# Design review of a minibinder for a Rieske domain-containing protein

The target is a Rieske domain-containing protein from Gammaproteobacteria.

Target sequence: MSDKLISTELPVQKNPNESSLEDGWHKVATSDAIKNGEALQVDNFATQLVVWRGEDGKVRALDLYCKHMGAALSCGEVDGNGIRCPFHAWKWNEEGNCDDIPYAKKIPTKAVTRSWQVKEESNDIMVMLQKA

Starting binder sequence: QNGLTEKEAIESVEIEEELIKENPLPLEMQNEIMKDFTAFQYLYFPDKYKKIKKLLKDFKKKLNSGKLVPSKEMKKFLKKLKKLMQ

Computed backbone of the complex, before any changes:
Amino acid sequence: MSDKLISTELPVQKNPNESSLEDGWHKVATSDAIKNGEALQVDNFATQLVVWRGEDGKVRALDLYCKHMGAALSCGEVDGNGIRCPFHAWKWNEEGNCDDIPYAKKIPTKAVTRSWQVKEESNDIMVMLQKA
Amino acid sequence: QNGLTEKEAIESVEIEEELIKENPLPLEMQNEIMKDFTAFQYLYFPDKYKKIKKLLKDFKKKLNSGKLVPSKEMKKFLKKLKKLMQ
Repeated sequence: MSDKLISTELPVQKNPNESSLEDGWHKVATSDAIKNGEALQVDNFATQLVVWRGEDGKVRALDLYCKHMGAALSCGEVDGNGIRCPFHAWKWNEEGNCDDIPYAKKIPTKAVTRSWQVKEESNDIMVMLQKA
Repeated sequence: QNGLTEKEAIESVEIEEELIKENPLPLEMQNEIMKDFTAFQYLYFPDKYKKIKKLLKDFKKKLNSGKLVPSKEMKKFLKKLKKLMQ
């Protein structure tokens, strides 16, 4: 199973501080590109993102690659308002914290990823870039 | 932009170290997770990282030997891997 989910070459999460994009809101998708319970990979931003729509209808964005083993979260499943990694089903919430690991009681303290501010306006999904 | 930075690779190892230390899992499940971890780390490192690639390849062989690798040996492997990444 794991062999089928691992590509022969894994890309690296891009450093958003190295992007030529200016700070501010950037359109990454149209609202109808992501239905409730769906996740989308975004590559037209300062870094690769997973953007998903939770069961509450709200869109959320995290860095694309899971901090555990680098699997693309866009290949996972939406679970309530969080997203589950396809590899070991670690659940990531909108704040970028892992809040469930099915086979573990204690979540590793470094299981934190970058979350991104998201809004929907006039059928556009927008993500805020704020470089350091 | 292919490959991990040393910092990112060390953090991934530290996450796995903490998981194994803090969560008593059946040895069979630990072995399956470690197979995935080892294969994934192998894909992250370009071939020029020969010592790291050799360590990962050797441990992959142990994991695929048909015998379960003890948790103590997994911890030693993770320590060695982290040391090579520094």

All structures and binding effects described here are computed, and only experiments could confirm them.

## F37L

F37L is predicted to diminish binding greatly. In the parent sequence, F37 on the binder's second helix rests against target M69, whereas the leucine variant cannot be placed on the target with confidence. Methionine pairs well with aromatic rings, so a smaller, branched side chain may be a poor substitute. F37 stays.

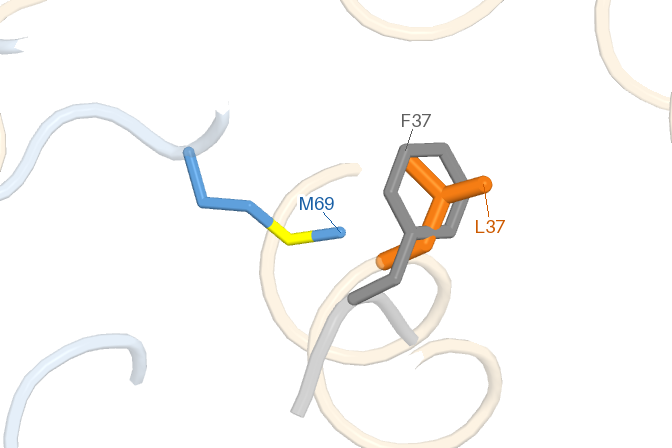
Binder F37L beside target M69, with the old side chain gray, the new one orange and the target blue. Dashes in these pictures mark polar contacts in a single prediction; the text goes by what most predictions agree on, which may be fewer bonds.

## E16N

The predicted effect of E16N is strongly negative. E16, on the binder's first helix, hydrogen bonds to target H68, and with asparagine there is no reliable binding arrangement. Asparagine can form hydrogen bonds but is shorter and uncharged, so either reach or charge could be what is missing. The substitution is dropped.

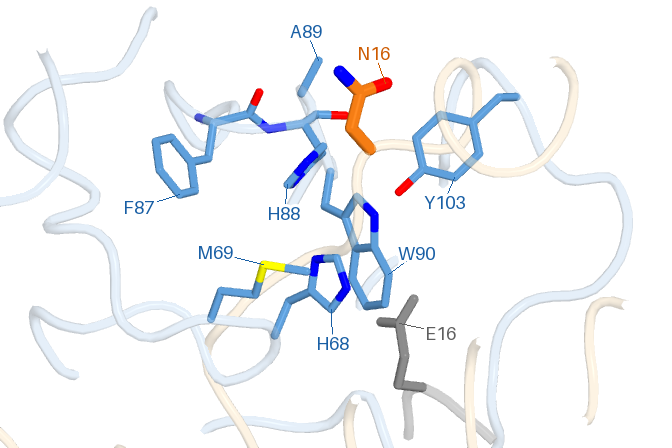
Binder E16N laid onto the parent's pose, near target H68, M69, H88 and W90.

## E14D, L19W and Y44S

Together, E14D, L19W and Y44S are computed to be unfavorable. On the binder's first helix, D14 preserves the salt bridge to target K110, and W19 meets target W90, Y103 and P108 as leucine does. On the second helix, S44 gives up the tyrosine's contact with target L10, while binder D36 gains one with target F87. The bulk of tryptophan or the loss of tyrosine could be responsible, but the variant does not separate them. None is kept.

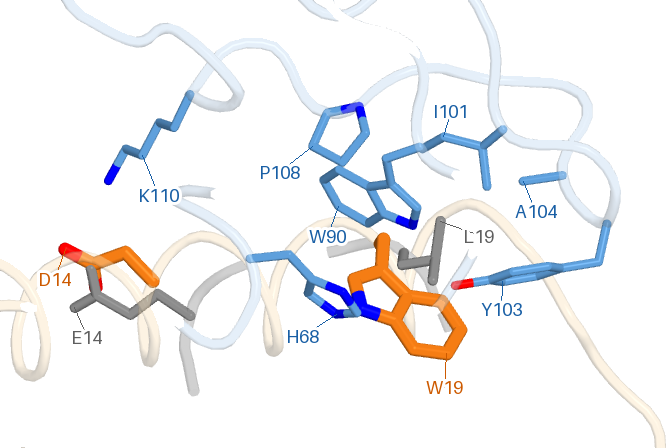
Binder L19W and E14D, with target residues including W90, Y103, P108 and K110.

## L25I

L25I is predicted to boost binding. Both side chains lie against target Y103 from the loop between the binder's first two helices, and nearby binder N23 now also presses against target K106. Isoleucine branches closer to the backbone, which may settle the loop into a better fit. This variant becomes the parent sequence.

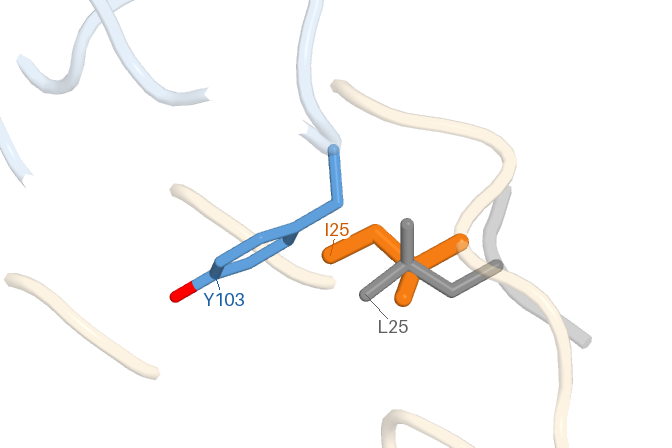
Binder L25I next to target Y103.

## I15L

The I15L variant is predicted to bind more weakly. From the binder's first helix, I15 contacts target W90, P108 and K110. Leucine keeps the proline and lysine contacts but exchanges target W90 for A111. Moving the branch point appears to draw the side chain off a broad aromatic surface, for which alanine offers little compensation. I15 is retained.

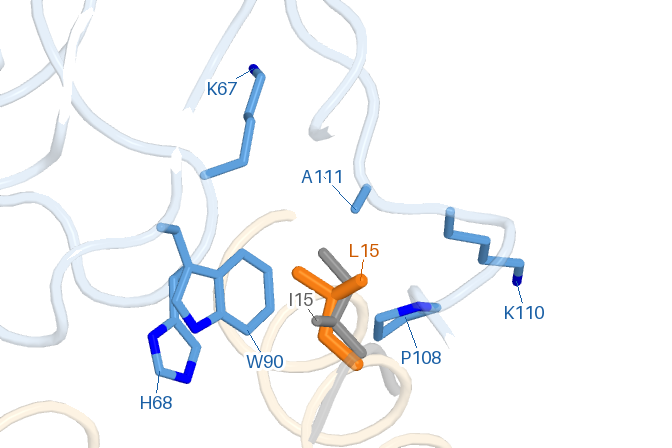
Binder I15L among target residues including W90, P108, K110 and A111.

## E16D

E16D is computed to be highly unfavorable. The parent's glutamate hydrogen bonds to target H68, but the variant yields no dependable model of the complex. Because aspartate keeps the charge and fares as poorly as asparagine, the length of glutamate probably matters. The parent sequence is unchanged.

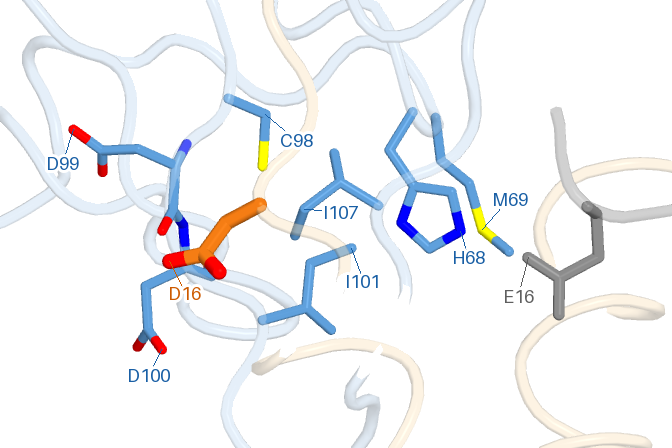
Binder E16D superimposed on the parent's pose, with target residues including H68 and M69.

## T5I, E14W and I33Y

Combining T5I, E14W and I33Y has a large negative predicted effect. In the parent binder, loop residue T5 has no lasting target contact, E14 forms a salt bridge with target K110, and I33 on the second helix leans on target Y103. The variant's placement is too uncertain to read new contacts. Tryptophan cannot form the salt bridge and tyrosine may crowd the interface, but no single substitution can be blamed. All three are discarded.

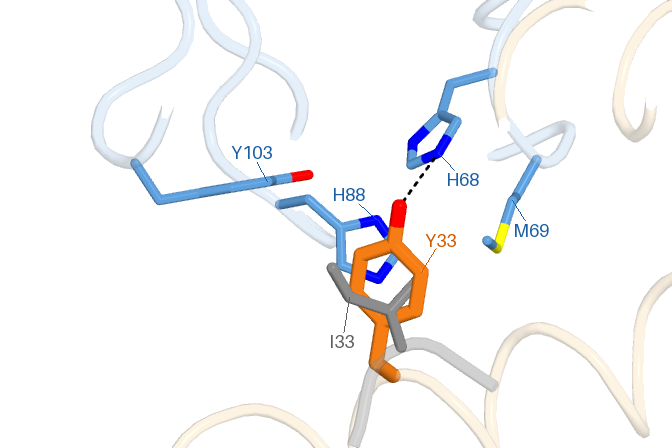
Binder I33Y with target H68, M69, H88 and Y103.

## M29K

M29K leaves predicted binding about the same. On the binder's second helix, lysine contacts target Y103 as methionine does, presumably through the hydrocarbon portion of its side chain. Elsewhere, binder D36 picks up target F87 and binder L19 loses target Y103. The parent sequence keeps methionine.

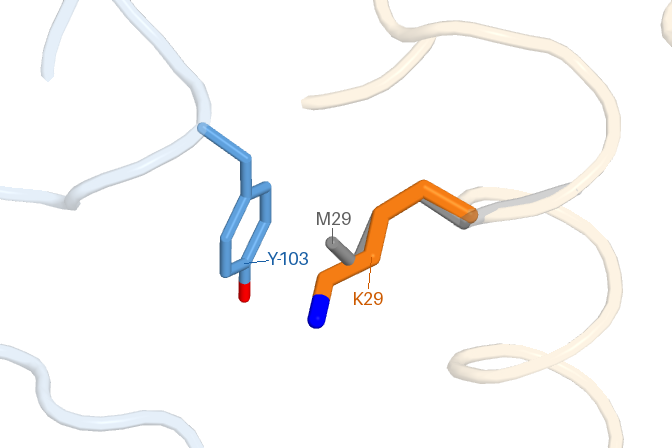
Binder M29K alongside target Y103.

## T38A

T38A is predicted to diminish binding. Neither threonine nor alanine at this position on the binder's second helix touches the target consistently. Binder D36, however, loses its contact with target M69, while binder L43 gains one with target L10. The cost may arise indirectly, through the way the helix sits, and T38 is kept.

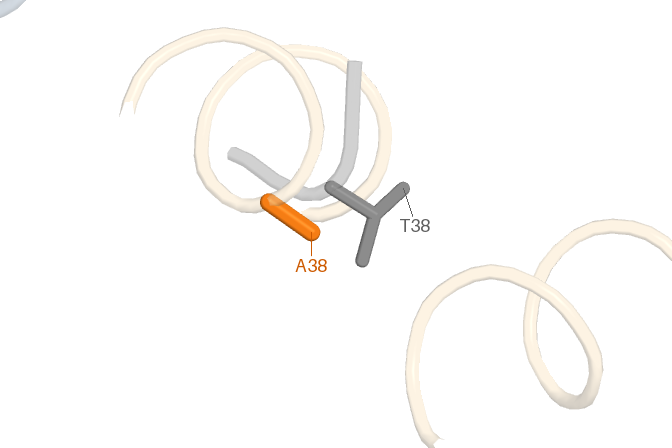
Binder T38A, with no target residue near enough to show.

## L43Y

The predicted effect of L43Y is negative. L43, late in the binder's second helix, only grazes target I6 and S7, and tyrosine makes similarly faint contact with target L5, I6 and L10. The larger ring thus finds no firm seat, and binder D36 again loses target M69, which may contribute. The substitution is not adopted.

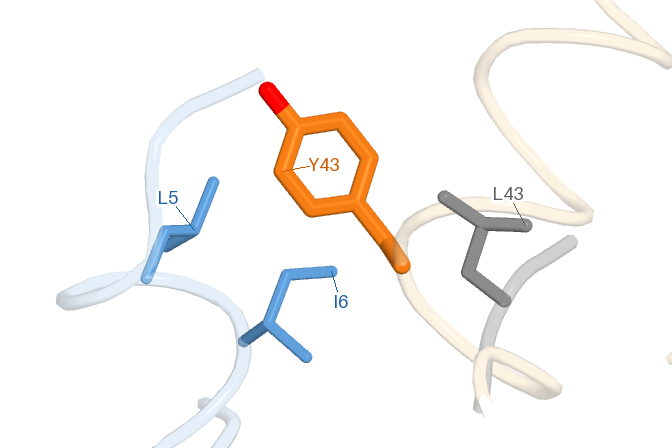
Binder L43Y near target L5 and I6, with the parent laid onto the new pose.

## L4I

With L4I, the binder is predicted to bind far more weakly. L4, in its N-terminal loop, brushes target G70. In the variant the binder shifts, I4 lightly meets target Q13, K14 and N15 instead, and binder I33 gains contact with target M69. Branching near the backbone may redirect the loop, though such faint contacts hardly explain so large a loss. L4 remains.

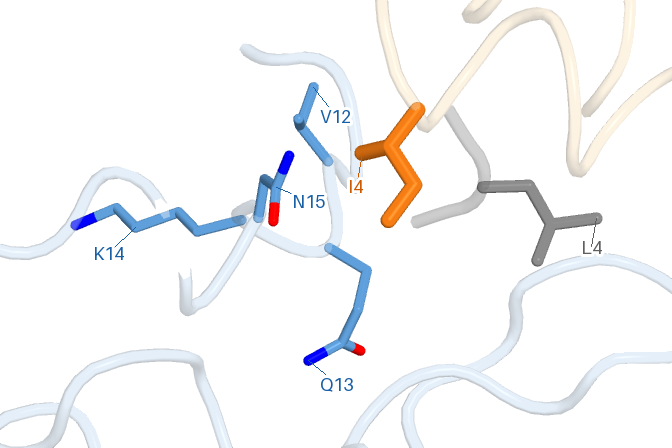
Binder L4I near target V12, Q13, K14 and N15, with the parent superimposed on the new pose.

## I33L

I33L is computed to be favorable. Isoleucine on the binder's second helix contacts target Y103, and leucine reaches target H88 as well. The binder repositions, bringing its D36 against target F87 and its L43 against target L10. Leucine's more distant branch point and greater preference for helices may help this helix seat along the target. The parent sequence now carries L25I and I33L.

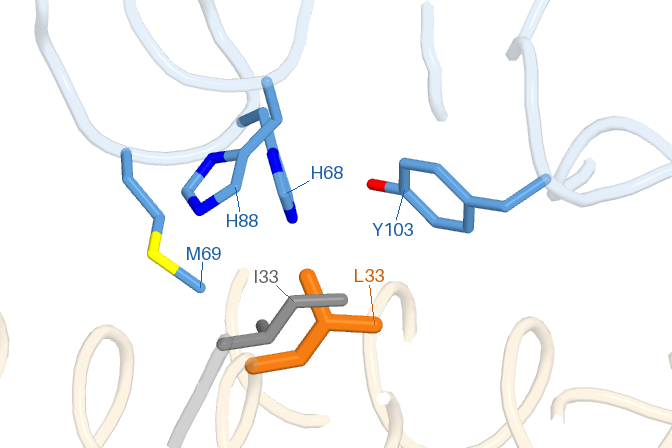
Binder I33L with target H68, M69, H88 and Y103.

## M29K, L43Q and M74F

The variant with M29K, L43Q and M74F is predicted to bind more tightly. Binder K29 maintains the contact with target Y103, and position 43 moves from target L10 to I6. Position 74, on the binder's fourth helix, makes no persistent target contact before or after.

The binder also shifts, so that its G3 forms a backbone-to-backbone hydrogen bond with target Q13 and its L4 settles against target G70. On the other hand, binder E8 approaches the like-charged target D63, binder L19 loses target Y103, and binder Y44 loses target L10. The new N-terminal contacts may outweigh these costs. M29K alone is neutral in an earlier parent, but the gain cannot be assigned to any one substitution. All three join the parent sequence.

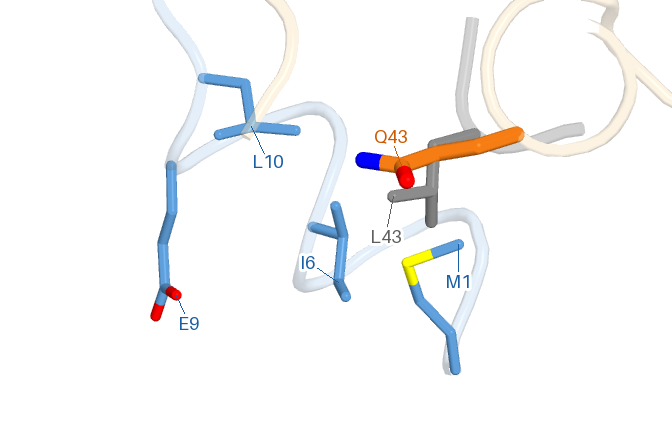
Binder L43Q with target M1, I6, E9 and L10.

## I15L in the updated parent

Here I15L is predicted to diminish binding sharply. Isoleucine contacts target W90, P108 and K110, whereas leucine contacts target K67, K110 and A111. Binder E14 also stops packing against target K110, and binder D36 against target F87. Leucine now misses the proline as well as the tryptophan, which may account for the heavier penalty. I15 stays.

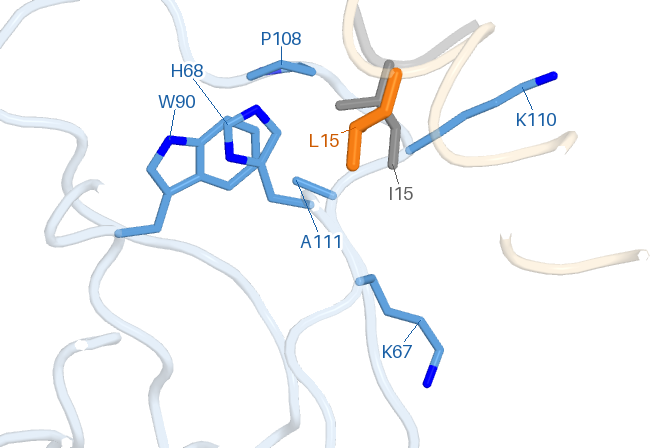
Binder I15L with target K67, H68, W90, P108, K110 and A111.

## E16D in the updated parent

E16D again has a strongly negative predicted effect. Glutamate still hydrogen bonds to target H68 in this parent, and the aspartate variant has no trustworthy placement. Gains elsewhere apparently cannot make up for the shorter side chain, so E16 is retained.

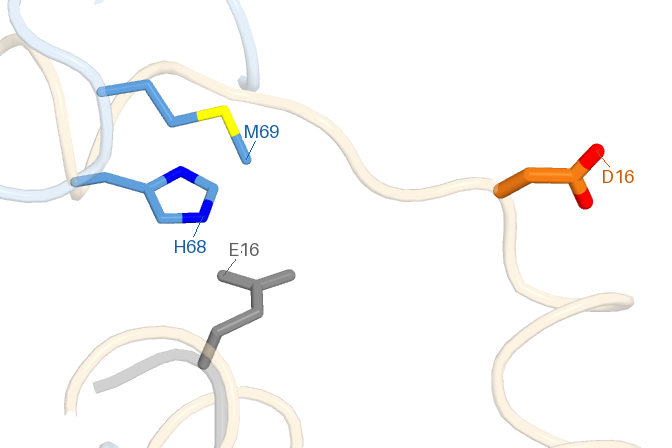
Binder E16D overlaid on the parent's pose, beside target H68 and M69.

## I15L, E16D and F59G

I15L, E16D and F59G together are computed to be very unfavorable. The binder moves, and its L15 contacts target K110 and A111 while losing W90 and P108. Binder D16 does hydrogen bond to target H68 here, so that bond alone seems insufficient. Binder L19 regains target Y103, but binder G3 loses its bond to target Q13, and binder E8 moves away from target K67 and D63.

Position 59, on the binder's third helix, has no regular target contact in either form, although glycine could destabilize the helix. The individual effects cannot be separated, and the variant is set aside.

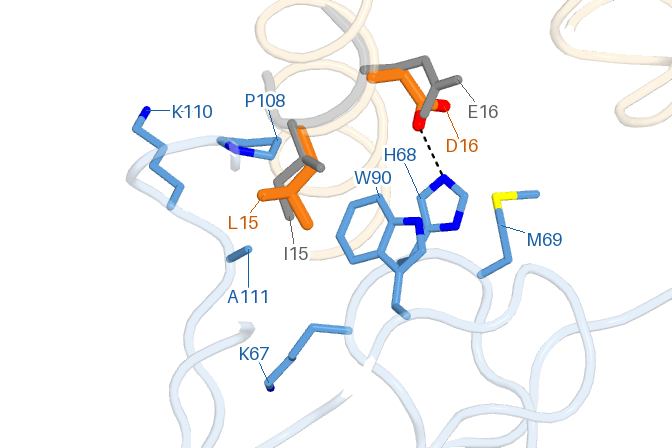
Binder I15L and E16D, with target residues including H68, W90, P108, K110 and A111.

## K72S

The predicted effect of K72S is roughly neutral. Neither residue engages the target from this site on the binder's fourth helix. Binder Q43 gains target L10 and binder E8 leaves the like-charged target D63, while binder G3 and L4 lose target Q13 and G70, respectively. These changes may offset one another, or each may matter little. K72 is kept.

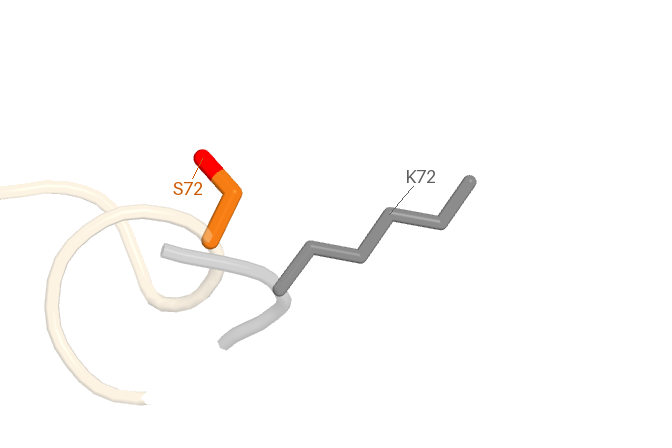
Binder K72S, with no target residue close enough to draw.

## K21S

The K21S variant is predicted to bind much more weakly. Position 21, on the binder's first helix, has no stable target contact as either lysine or serine. Packing is lost between binder E14, I25 and D36 and target K110, Y103 and F87, respectively, although binder Q43 gains target L10. Serine's lower preference for helices might loosen the structure, but the contacts give no direct explanation. K21 remains.

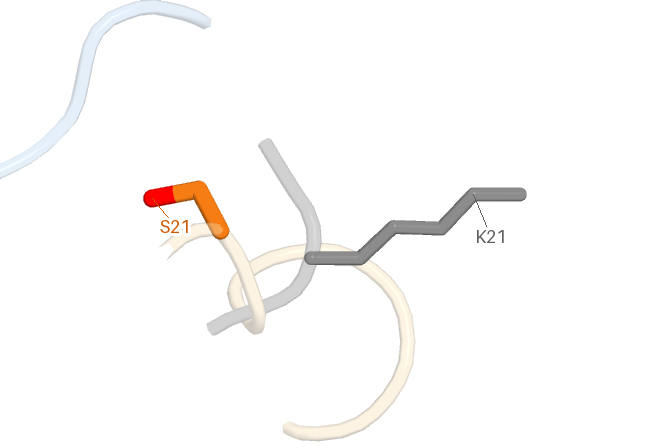
Binder K21S with the parent laid onto the new pose and no target residue within drawing range.

## L68K

L68K is computed to make little difference to binding. This binder loop position has no sustained target contact with either side chain. The binder shifts and its Y44 regains target L10, while its G3 and L4 lose target Q13 and G70, and its E8 draws away from target D63. As with K72S, the N-terminal contacts look dispensable. The substitution is not carried forward.

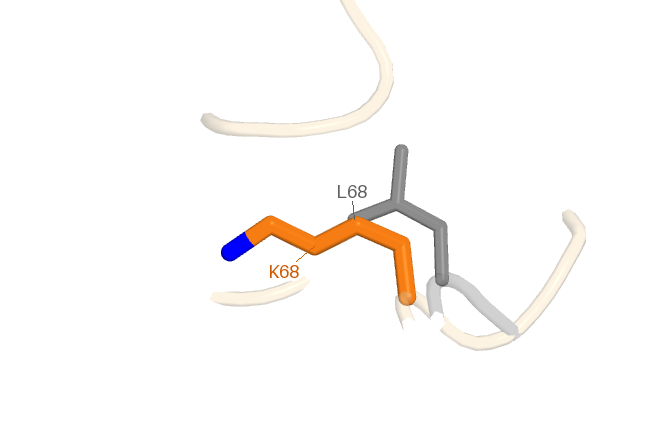
Binder L68K, with no target residue near enough to appear.

## The resulting design

The best design carries L25I, M29K, I33L, L43Q and M74F. It is predicted to bind far more tightly than the starting sequence, and its interface is modelled with confidence.

Final binder sequence: QNGLTEKEAIESVEIEEELIKENPIPLEKQNELMKDFTAFQYQYFPDKYKKIKKLLKDFKKKLNSGKLVPSKEFKKFLKKLKKLMQ

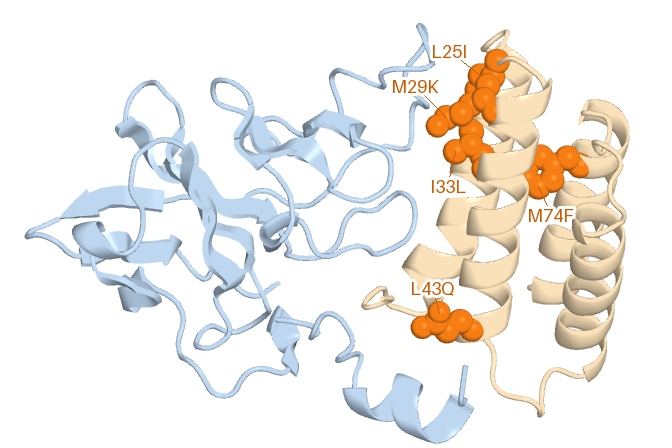
The whole final complex, with the target pale blue, the binder pale orange and side chains that differ from the start as orange spheres.

## What this target wants from a binder

On the binder's first helix, the predictions favor glutamate at 16, long enough to reach target H68 comfortably, and isoleucine at 15, which joins binder L19 against target W90 and P108. Polar contacts surround this patch: binder E8, E14 and E22 form salt bridges with target K67, K110 and K106, respectively. Binder E18 hydrogen bonds to target T109, and binder N23 to the backbone of target K105 and K106. None of these surrounding positions is varied alone, so their importance is inferred from the structure.

Along the binder's connecting loop and second helix, the predictions favor well-fitted hydrophobic side chains: isoleucine at 25 against target Y103, leucine at 33 against target H88 and Y103, and phenylalanine at 37 against target M69. Binder F40 and D36 also cover that methionine, with D36 hydrogen bonding to target H88. Binder position 29 accepts methionine or lysine, while its Q43 and F74 are supported only as part of a combination.

The predictions argue against shortening binder E16, placing leucine at 15 or 37, isoleucine at 4 or tyrosine at 43. They also favor keeping binder K21 and T38, even though neither contacts the target steadily. Above all, leucine and isoleucine are not interchangeable on this surface: predicted binding is tighter with isoleucine at binder positions 15 and 25, and with leucine at 4 and 33.